Interviewer: The target is an HMG box domain-containing protein from Oxyuridae.

Target sequence: MAPKAEGRKKKDPNAPKQPLSAYFLWLSENRERIKTEHPDAKITEISKIAGAEWGQITDKTRWEEMAKKEKERYQREMTAYEQSKQQ

Starting nanobody, numbered sequentially along the chain: EVQLVESGGGLVQPGGSLRLSCAASDYRFSRYIMGWYRQAPGKGREFVAAIDVVGSTDYADSVKGRFTISRDNSKNTVYLQMNSLRAEDTAVYYCAAAGEFSGEFSYWGQGTQVTVSS

Predicted structure:
Amino acid sequence: MAPKAEGRKKKDPNAPKQPLSAYFLWLSENRERIKTEHPDAKITEISKIAGAEWGQITDKTRWEEMAKKEKERYQREMTAYEQSKQQ
Amino acid sequence: EVQLVESGGGLVQPGGSLRLSCAASDYRFSRYIMGWYRQAPGKGREFVAAIDVVGSTDYADSVKGRFTISRDNSKNTVYLQMNSLRAEDTAVYYCAAAGEFSGEFSYWGQGTQVTVSS
């Protein structure tokens, strides 16, 4: 009769980081360029411009492959993390 | 329906430091642009700092080099480290949030008072 001890959701700082999406990977590479092209734009306007630019890209293969690797990294780390919690 | 709660304000001498925190009540915190605004008595609300979803930052000229915005997505919290404080930094400081595709901040906290006085 073991009680369910984890009734509360709690962020574990040792848990693996969530994988970055294709959009966030692209954004990380491009945000500085977009800021330079729009020097008077506020940060929210830059994010809106970036989203529109991403939506117009026809070939997203590079970032989708990067995102796939991020998901694979996350799965490997999550497996190791879950095993460490079992001792 | 994001709720934002600021903390860390107080009274401090010129040249001192404070760290403000803003806790968010939304599991989608990592998708928000987070910002800090301030309002001094008799003045309009002015931009202080913001941080986007991938960590890019922007600062008002009056605080560059003295203030640092950061975020911790694991704690749904954004911070403002304020160093080398001056009397003109005295204001109510507001945390703000915008969706990642929004052109403006739509969610606001209640504010925390920062007073810089000798």

Designer: Every structure and outcome here comes from computation, not experiment.

Interviewer: Does V54F, in the binder's CDR2, make a better or a worse binder?

Designer: The starting design has no reliable pose, so Val54 has no contacts to compare. The prediction is a better binder, and this becomes the current lead. Phe54 rests against Phe24, Leu27, Ser28 and Arg31 on a target helix. Its broad ring probably covers nonpolar surface that valine cannot reach.

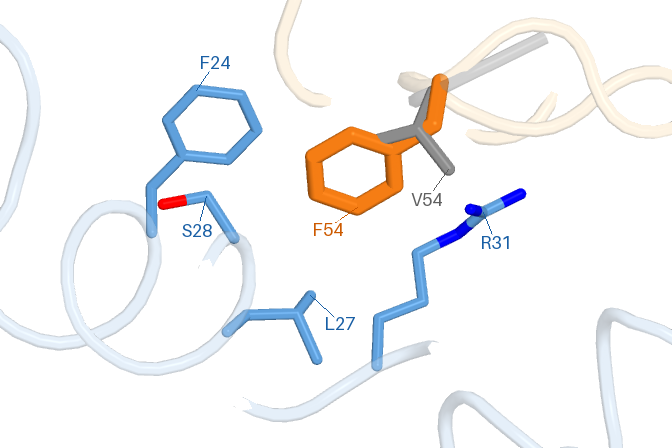
V54F beside target Phe24, Leu27, Ser28 and Arg31, with the old side chain gray, the new one orange and target residues blue. Dashes in these pictures mark polar contacts in a single prediction; the text follows the consensus of the predictions, so the two can differ.

Interviewer: F54G removes that ring, while S102R replaces a CDR3 serine whose backbone hydrogen-bonds to target Ser47. Any binding penalty?

Designer: Yes, a predicted penalty, and the pose becomes uncertain. Losing the ring is the likely cause, though arginine's share can't be separated.

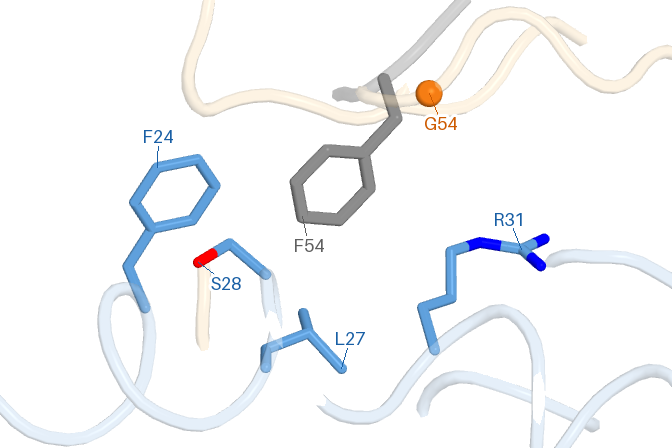
F54G with target Phe24, Leu27, Ser28 and Arg31.

Interviewer: Give me a call on S102K with G103H, where Gly103 grazes target Thr44 and Lys48: keep, cut, or indifferent?

Designer: Indifferent; predicted binding is flat, so the lead stands. Lys102 retains the bond to Ser47, which as a backbone bond needs no particular side chain. His103 meets target Lys48 and binder Ser74 meets target Pro13, without evident benefit.

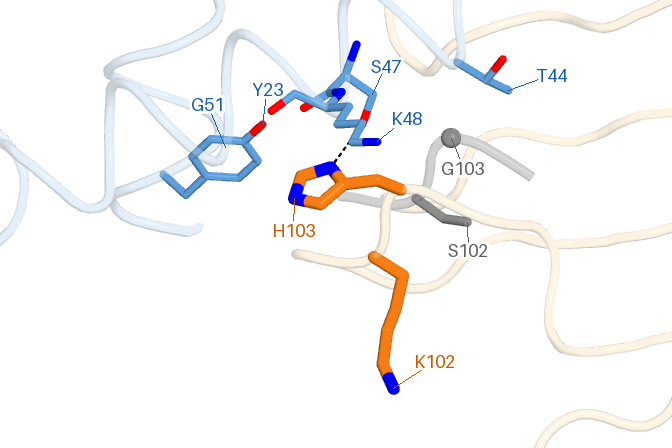
G103H and S102K near target Thr44, Ser47 and Lys48.

Interviewer: In CDR1, Ile33 lies against target Ile43 and Thr44. Is I33R better or worse?

Designer: Worse, by prediction, with no dependable pose. A long, charged side chain probably suits that small nonpolar patch poorly.

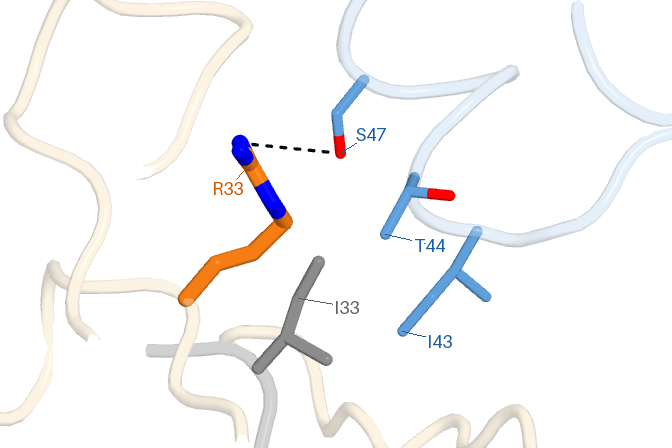
I33R with target Ile43, Thr44 and Ser47.

Interviewer: Glu100 in CDR3 hydrogen-bonds to target Ser21, touches Tyr23 and bonds through its backbone to Ser47. Any penalty from E100L?

Designer: None; it's a predicted bonus, and the lead now carries it. Leu100 nestles against target Phe24 and Leu27, the patch that binder Phe54 also covers. Burying more nonpolar surface apparently outweighs losing the glutamate's hydrogen bonds and the one from binder Ser102 to Ser47.

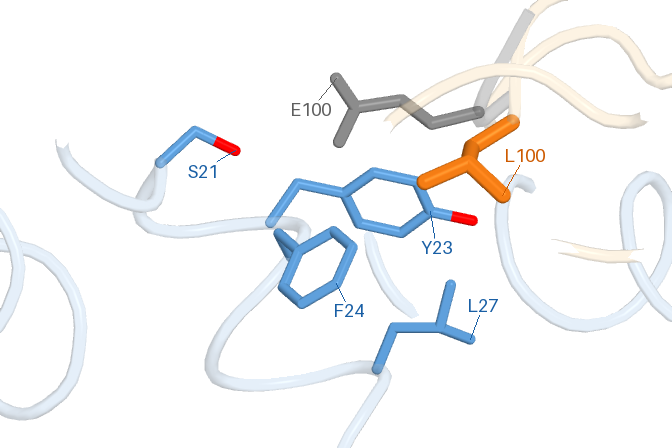
E100L among target Ser21, Tyr23, Phe24 and Leu27.

Interviewer: L100E reverses that, and V53I enlarges a CDR2 residue touching target Phe24. Keep, cut, or indifferent?

Designer: Cut; modelled binding worsens. Ile53 still meets Phe24, but Glu100 contacts Tyr23 instead of Phe24 and Leu27. That fits a preference for leucine at 100, although isoleucine could contribute to the loss.

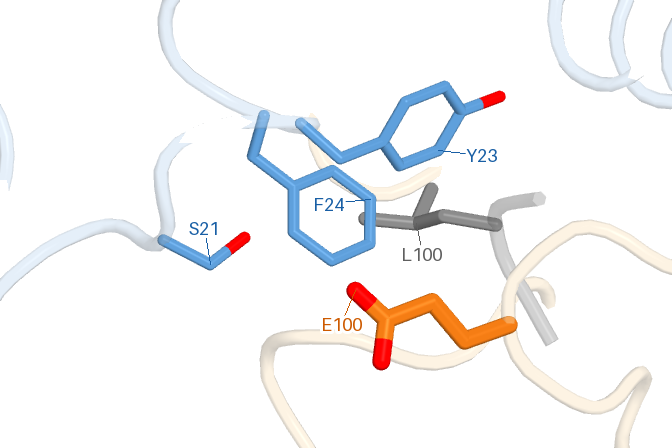
L100E near target Ser21, Tyr23 and Phe24, with the old binder laid onto the new pose.

Interviewer: Ala50 in CDR2 only brushes target Ile43. Does A50V help or hurt?

Designer: It is predicted to hurt, so alanine stays. Val50 makes fuller contact with Ile43, but binder Ser56 loses its hydrogen bond to target Lys35. The extra bulk may shift the loop, so a closer fit here costs something nearby.

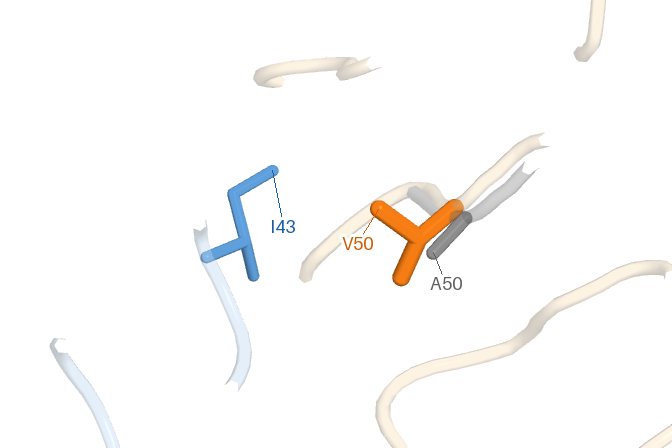
A50V beside target Ile43.

Interviewer: The binder's Arg31, in CDR1, hydrogen-bonds to the backbone of Pro19 in a target loop. Does R31N carry a penalty?

Designer: None is predicted, and no bonus either, so the lead is unchanged. Asn31 just skims target Phe24, while binder Leu100 gains a backbone bond to Ser47 and binder Phe101 reaches target Trp54. Either these offset the lost bond or it matters little.

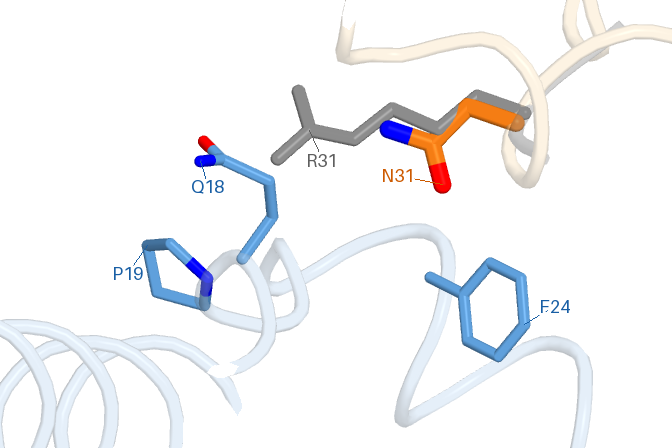
R31N near target Gln18, Pro19 and Phe24.

Interviewer: Your call on F105D, at a CDR3 residue that leans on target Thr44?

Designer: Cut; predicted binding worsens greatly, and no trustworthy pose remains. Aspartate puts a charge where the ring probably covers threonine's methyl group. That contact hardly explains so large a loss, so the ring may also support CDR3's shape.

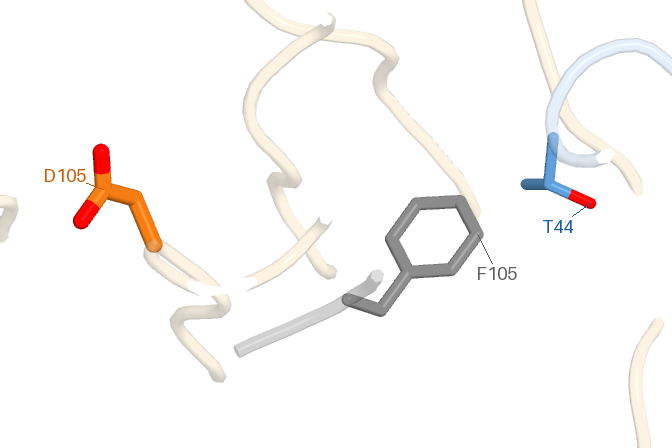
F105D with target Thr44, the variant laid onto the earlier design's pose.

Interviewer: Tyr27 in CDR1 sits against target Gln18, and Tyr59 in CDR2 grazes target Lys42. Is Y27H with Y59W better or worse?

Designer: Neither; computed binding stays comparable, and both tyrosines remain. The new rings make much the same contacts with these target loops, which seem undemanding about ring type.

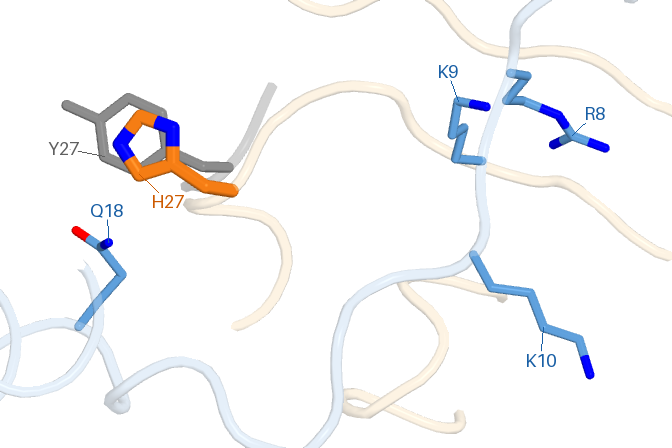
Y27H near target Arg8, Lys9, Lys10 and Gln18.

Interviewer: Any penalty from Y27R, which takes away the ring beside target Gln18?

Designer: No predicted penalty, and no bonus to carry forward. Arg27 has only glancing contact with target Lys11 and Gln18, and binder Phe101 picks up target Trp54. Together with the histidine result, this suggests position 27 contributes little.

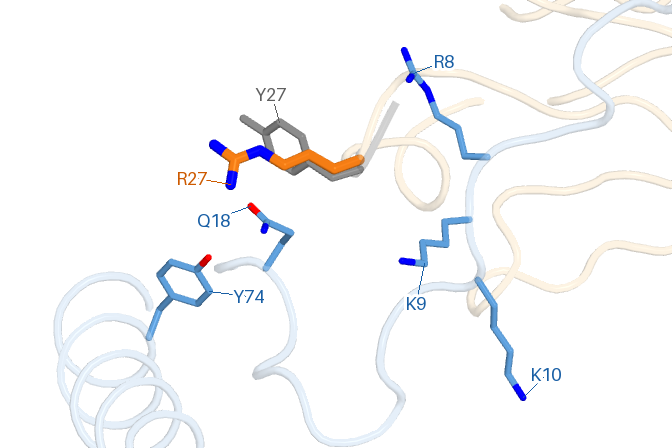
Y27R near target Arg8, Lys9, Lys10, Gln18 and Tyr74.

Interviewer: Asp52 in CDR2 forms a salt bridge with the target's Arg31 and touches Ile43. Keep or cut D52L, or indifferent?

Designer: Cut; expected binding falls sharply, and the pose can no longer be placed with confidence. Leucine could suit Ile43, but it cannot pair with arginine. The charge is probably what this position needs.

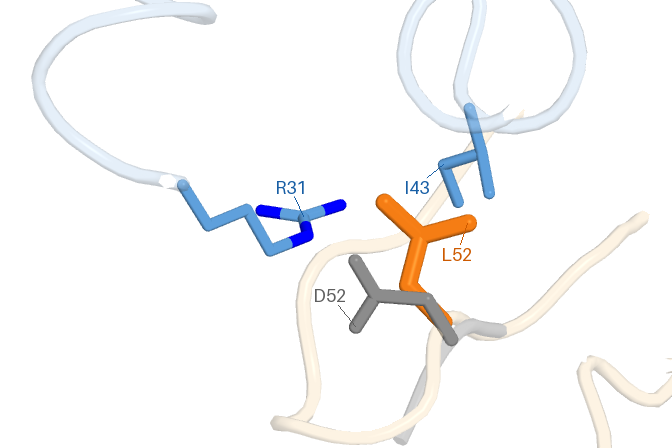
D52L with target Arg31 and Ile43, the variant laid onto the earlier design's pose.

Interviewer: Ile33 contacts target Ile43, and Ser56 in CDR2 hydrogen-bonds to target Arg31 and Lys35. Do I33V and S56A together make a better or a worse binder?

Designer: A far worse one in the model, with no settled pose. Valine offers less nonpolar surface, and alanine lacks the hydroxyl that accepts those bonds. Either loss, or both, could be responsible.

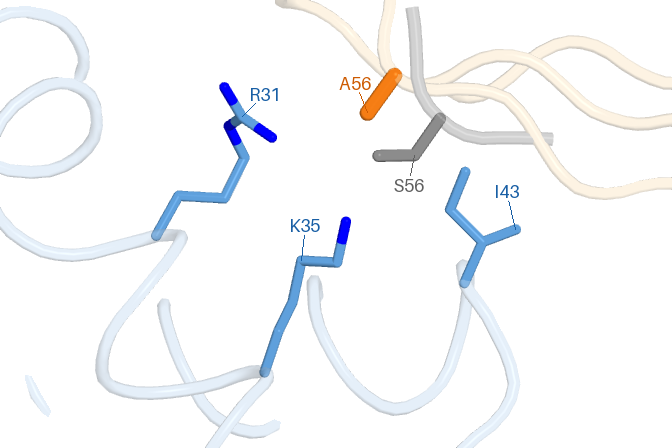
S56A with target Arg31, Lys35 and Ile43.

Interviewer: S56D changes that same serine, and F101Q replaces a CDR3 ring lying on target Tyr23 and Gly51. Any penalty?

Designer: None; the pair is a predicted bonus, and both join the lead. Asp56 forms salt bridges with target Arg31 and Lys35, while Gln101 retains contact with Tyr23. Binder Ile33 gains contact with Thr44, Ala50 settles against Ile43, and Leu100 makes a backbone bond to Ser47. Matching the target's positive charges is a plausible reason, but neither substitution appears alone, so neither can take the credit.

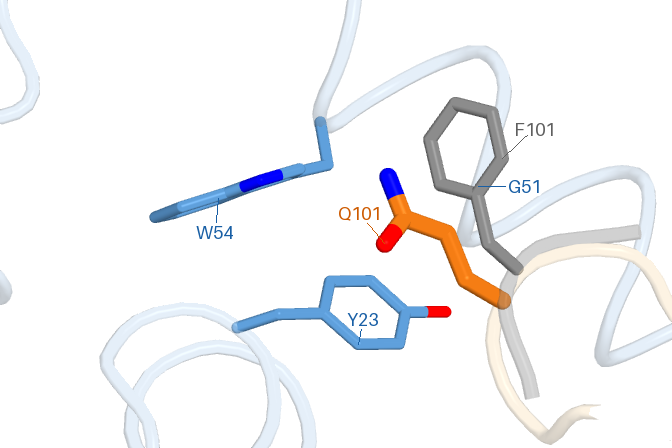
F101Q near target Tyr23, Gly51 and Trp54.

Interviewer: Ser102 now only skims target Lys48. What's the call on S102T?

Designer: Indifferent; modelled binding is flat, and serine stays. Threonine is just as peripheral, probably leaving its added methyl little to do. Binder Asp56 gains contact with Ile43, while Ile33 loses Thr44 and Ala50 loses Ile43.

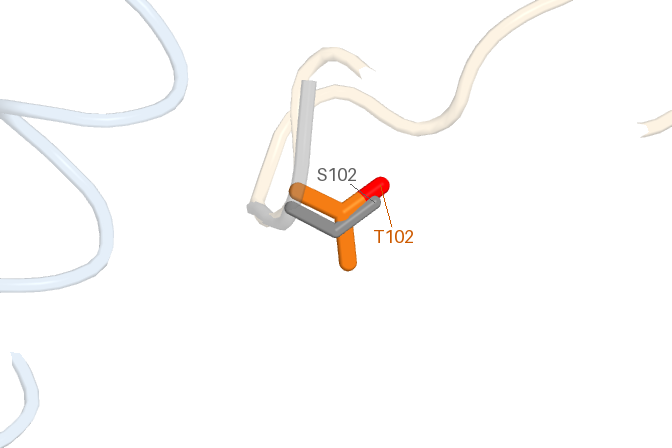
S102T, with no target residue close enough to be drawn.

Interviewer: The binder's Arg31 still bonds to the backbone of target Pro19. Better or worse with R31E?

Designer: Neither; the prediction is comparable, so the lead keeps arginine. Glu31 hydrogen-bonds to the backbone of target Ser21 and lies against Phe24. As with asparagine, the position seems to trade one set of contacts for another at little cost.

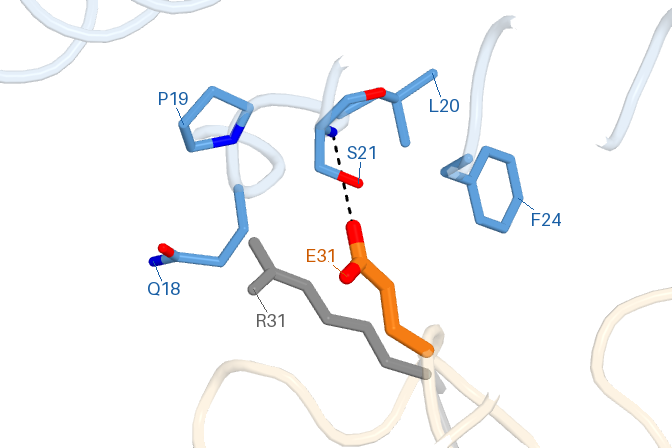
R31E near target Pro19, Ser21 and Phe24.

Interviewer: Any penalty from combining R31E with V53P, where Val53 touches target Phe24?

Designer: None; the predicted result is a bonus, and both are carried forward. Pro53 stays against Phe24, and Glu31 touches that ring while bonding to both the backbone and side chain of target Ser21. Since R31E alone is neutral, proline makes the difference here, though it may need the glutamate. Its contacts don't explain why; perhaps it stiffens CDR2 in a helpful shape.

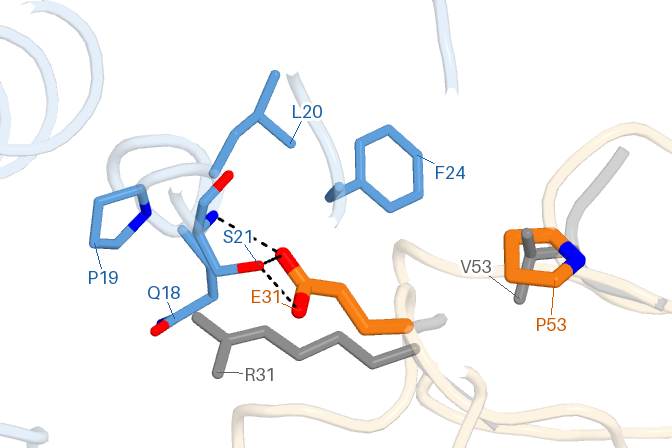
R31E and V53P near target Pro19, Ser21 and Phe24.

Interviewer: Which design comes out best overall?

Designer: That one, carrying R31E, V53P, V54F, S56D, E100L and F101Q. It has a confident pose and is predicted to bind far better than the start.

Final sequence: EVQLVESGGGLVQPGGSLRLSCAASDYRFSEYIMGWYRQAPGKGREFVAAIDPFGDTDYADSVKGRFTISRDNSKNTVYLQMNSLRAEDTAVYYCAAAGLQSGEFSYWGQGTQVTVSS

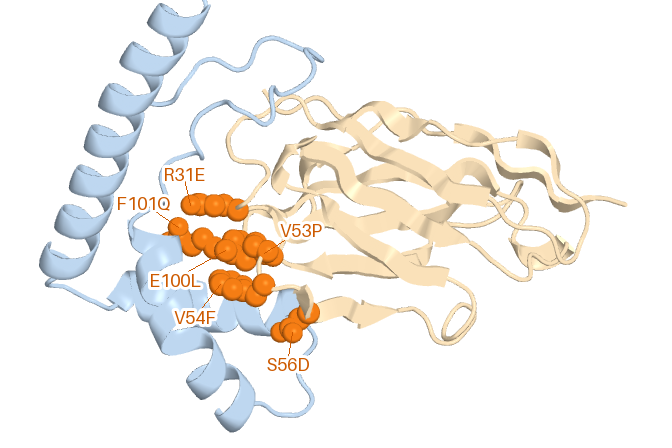
The whole final complex, with the target pale blue, the binder pale orange and side chains that differ from the start as orange spheres.

Interviewer: What does this target want from a binder?

Designer: The predictions favor nonpolar cover for the target's Phe24 and Leu27, from an aromatic ring at binder position 54 and leucine at 100. Beside them, they favor proline at 53, at least when Glu31 is present to bond with target Ser21.

They also favor acidic partners for the target's Arg31 and Lys35. The case is strongest for binder Asp52, while Asp56 is supported only together with Gln101. Around target Ile43 and Thr44, they favor binder Ile33, Phe105 and a small residue at 50. Binder positions 27, 59, 102 and 103 look more tolerant, and position 31 accepts several polar side chains.

The things to avoid, by these predictions, are charge at binder positions 33, 100 and 105, extra bulk at 50, losing the ring at 54, and nonpolar replacements at 52 and possibly 56.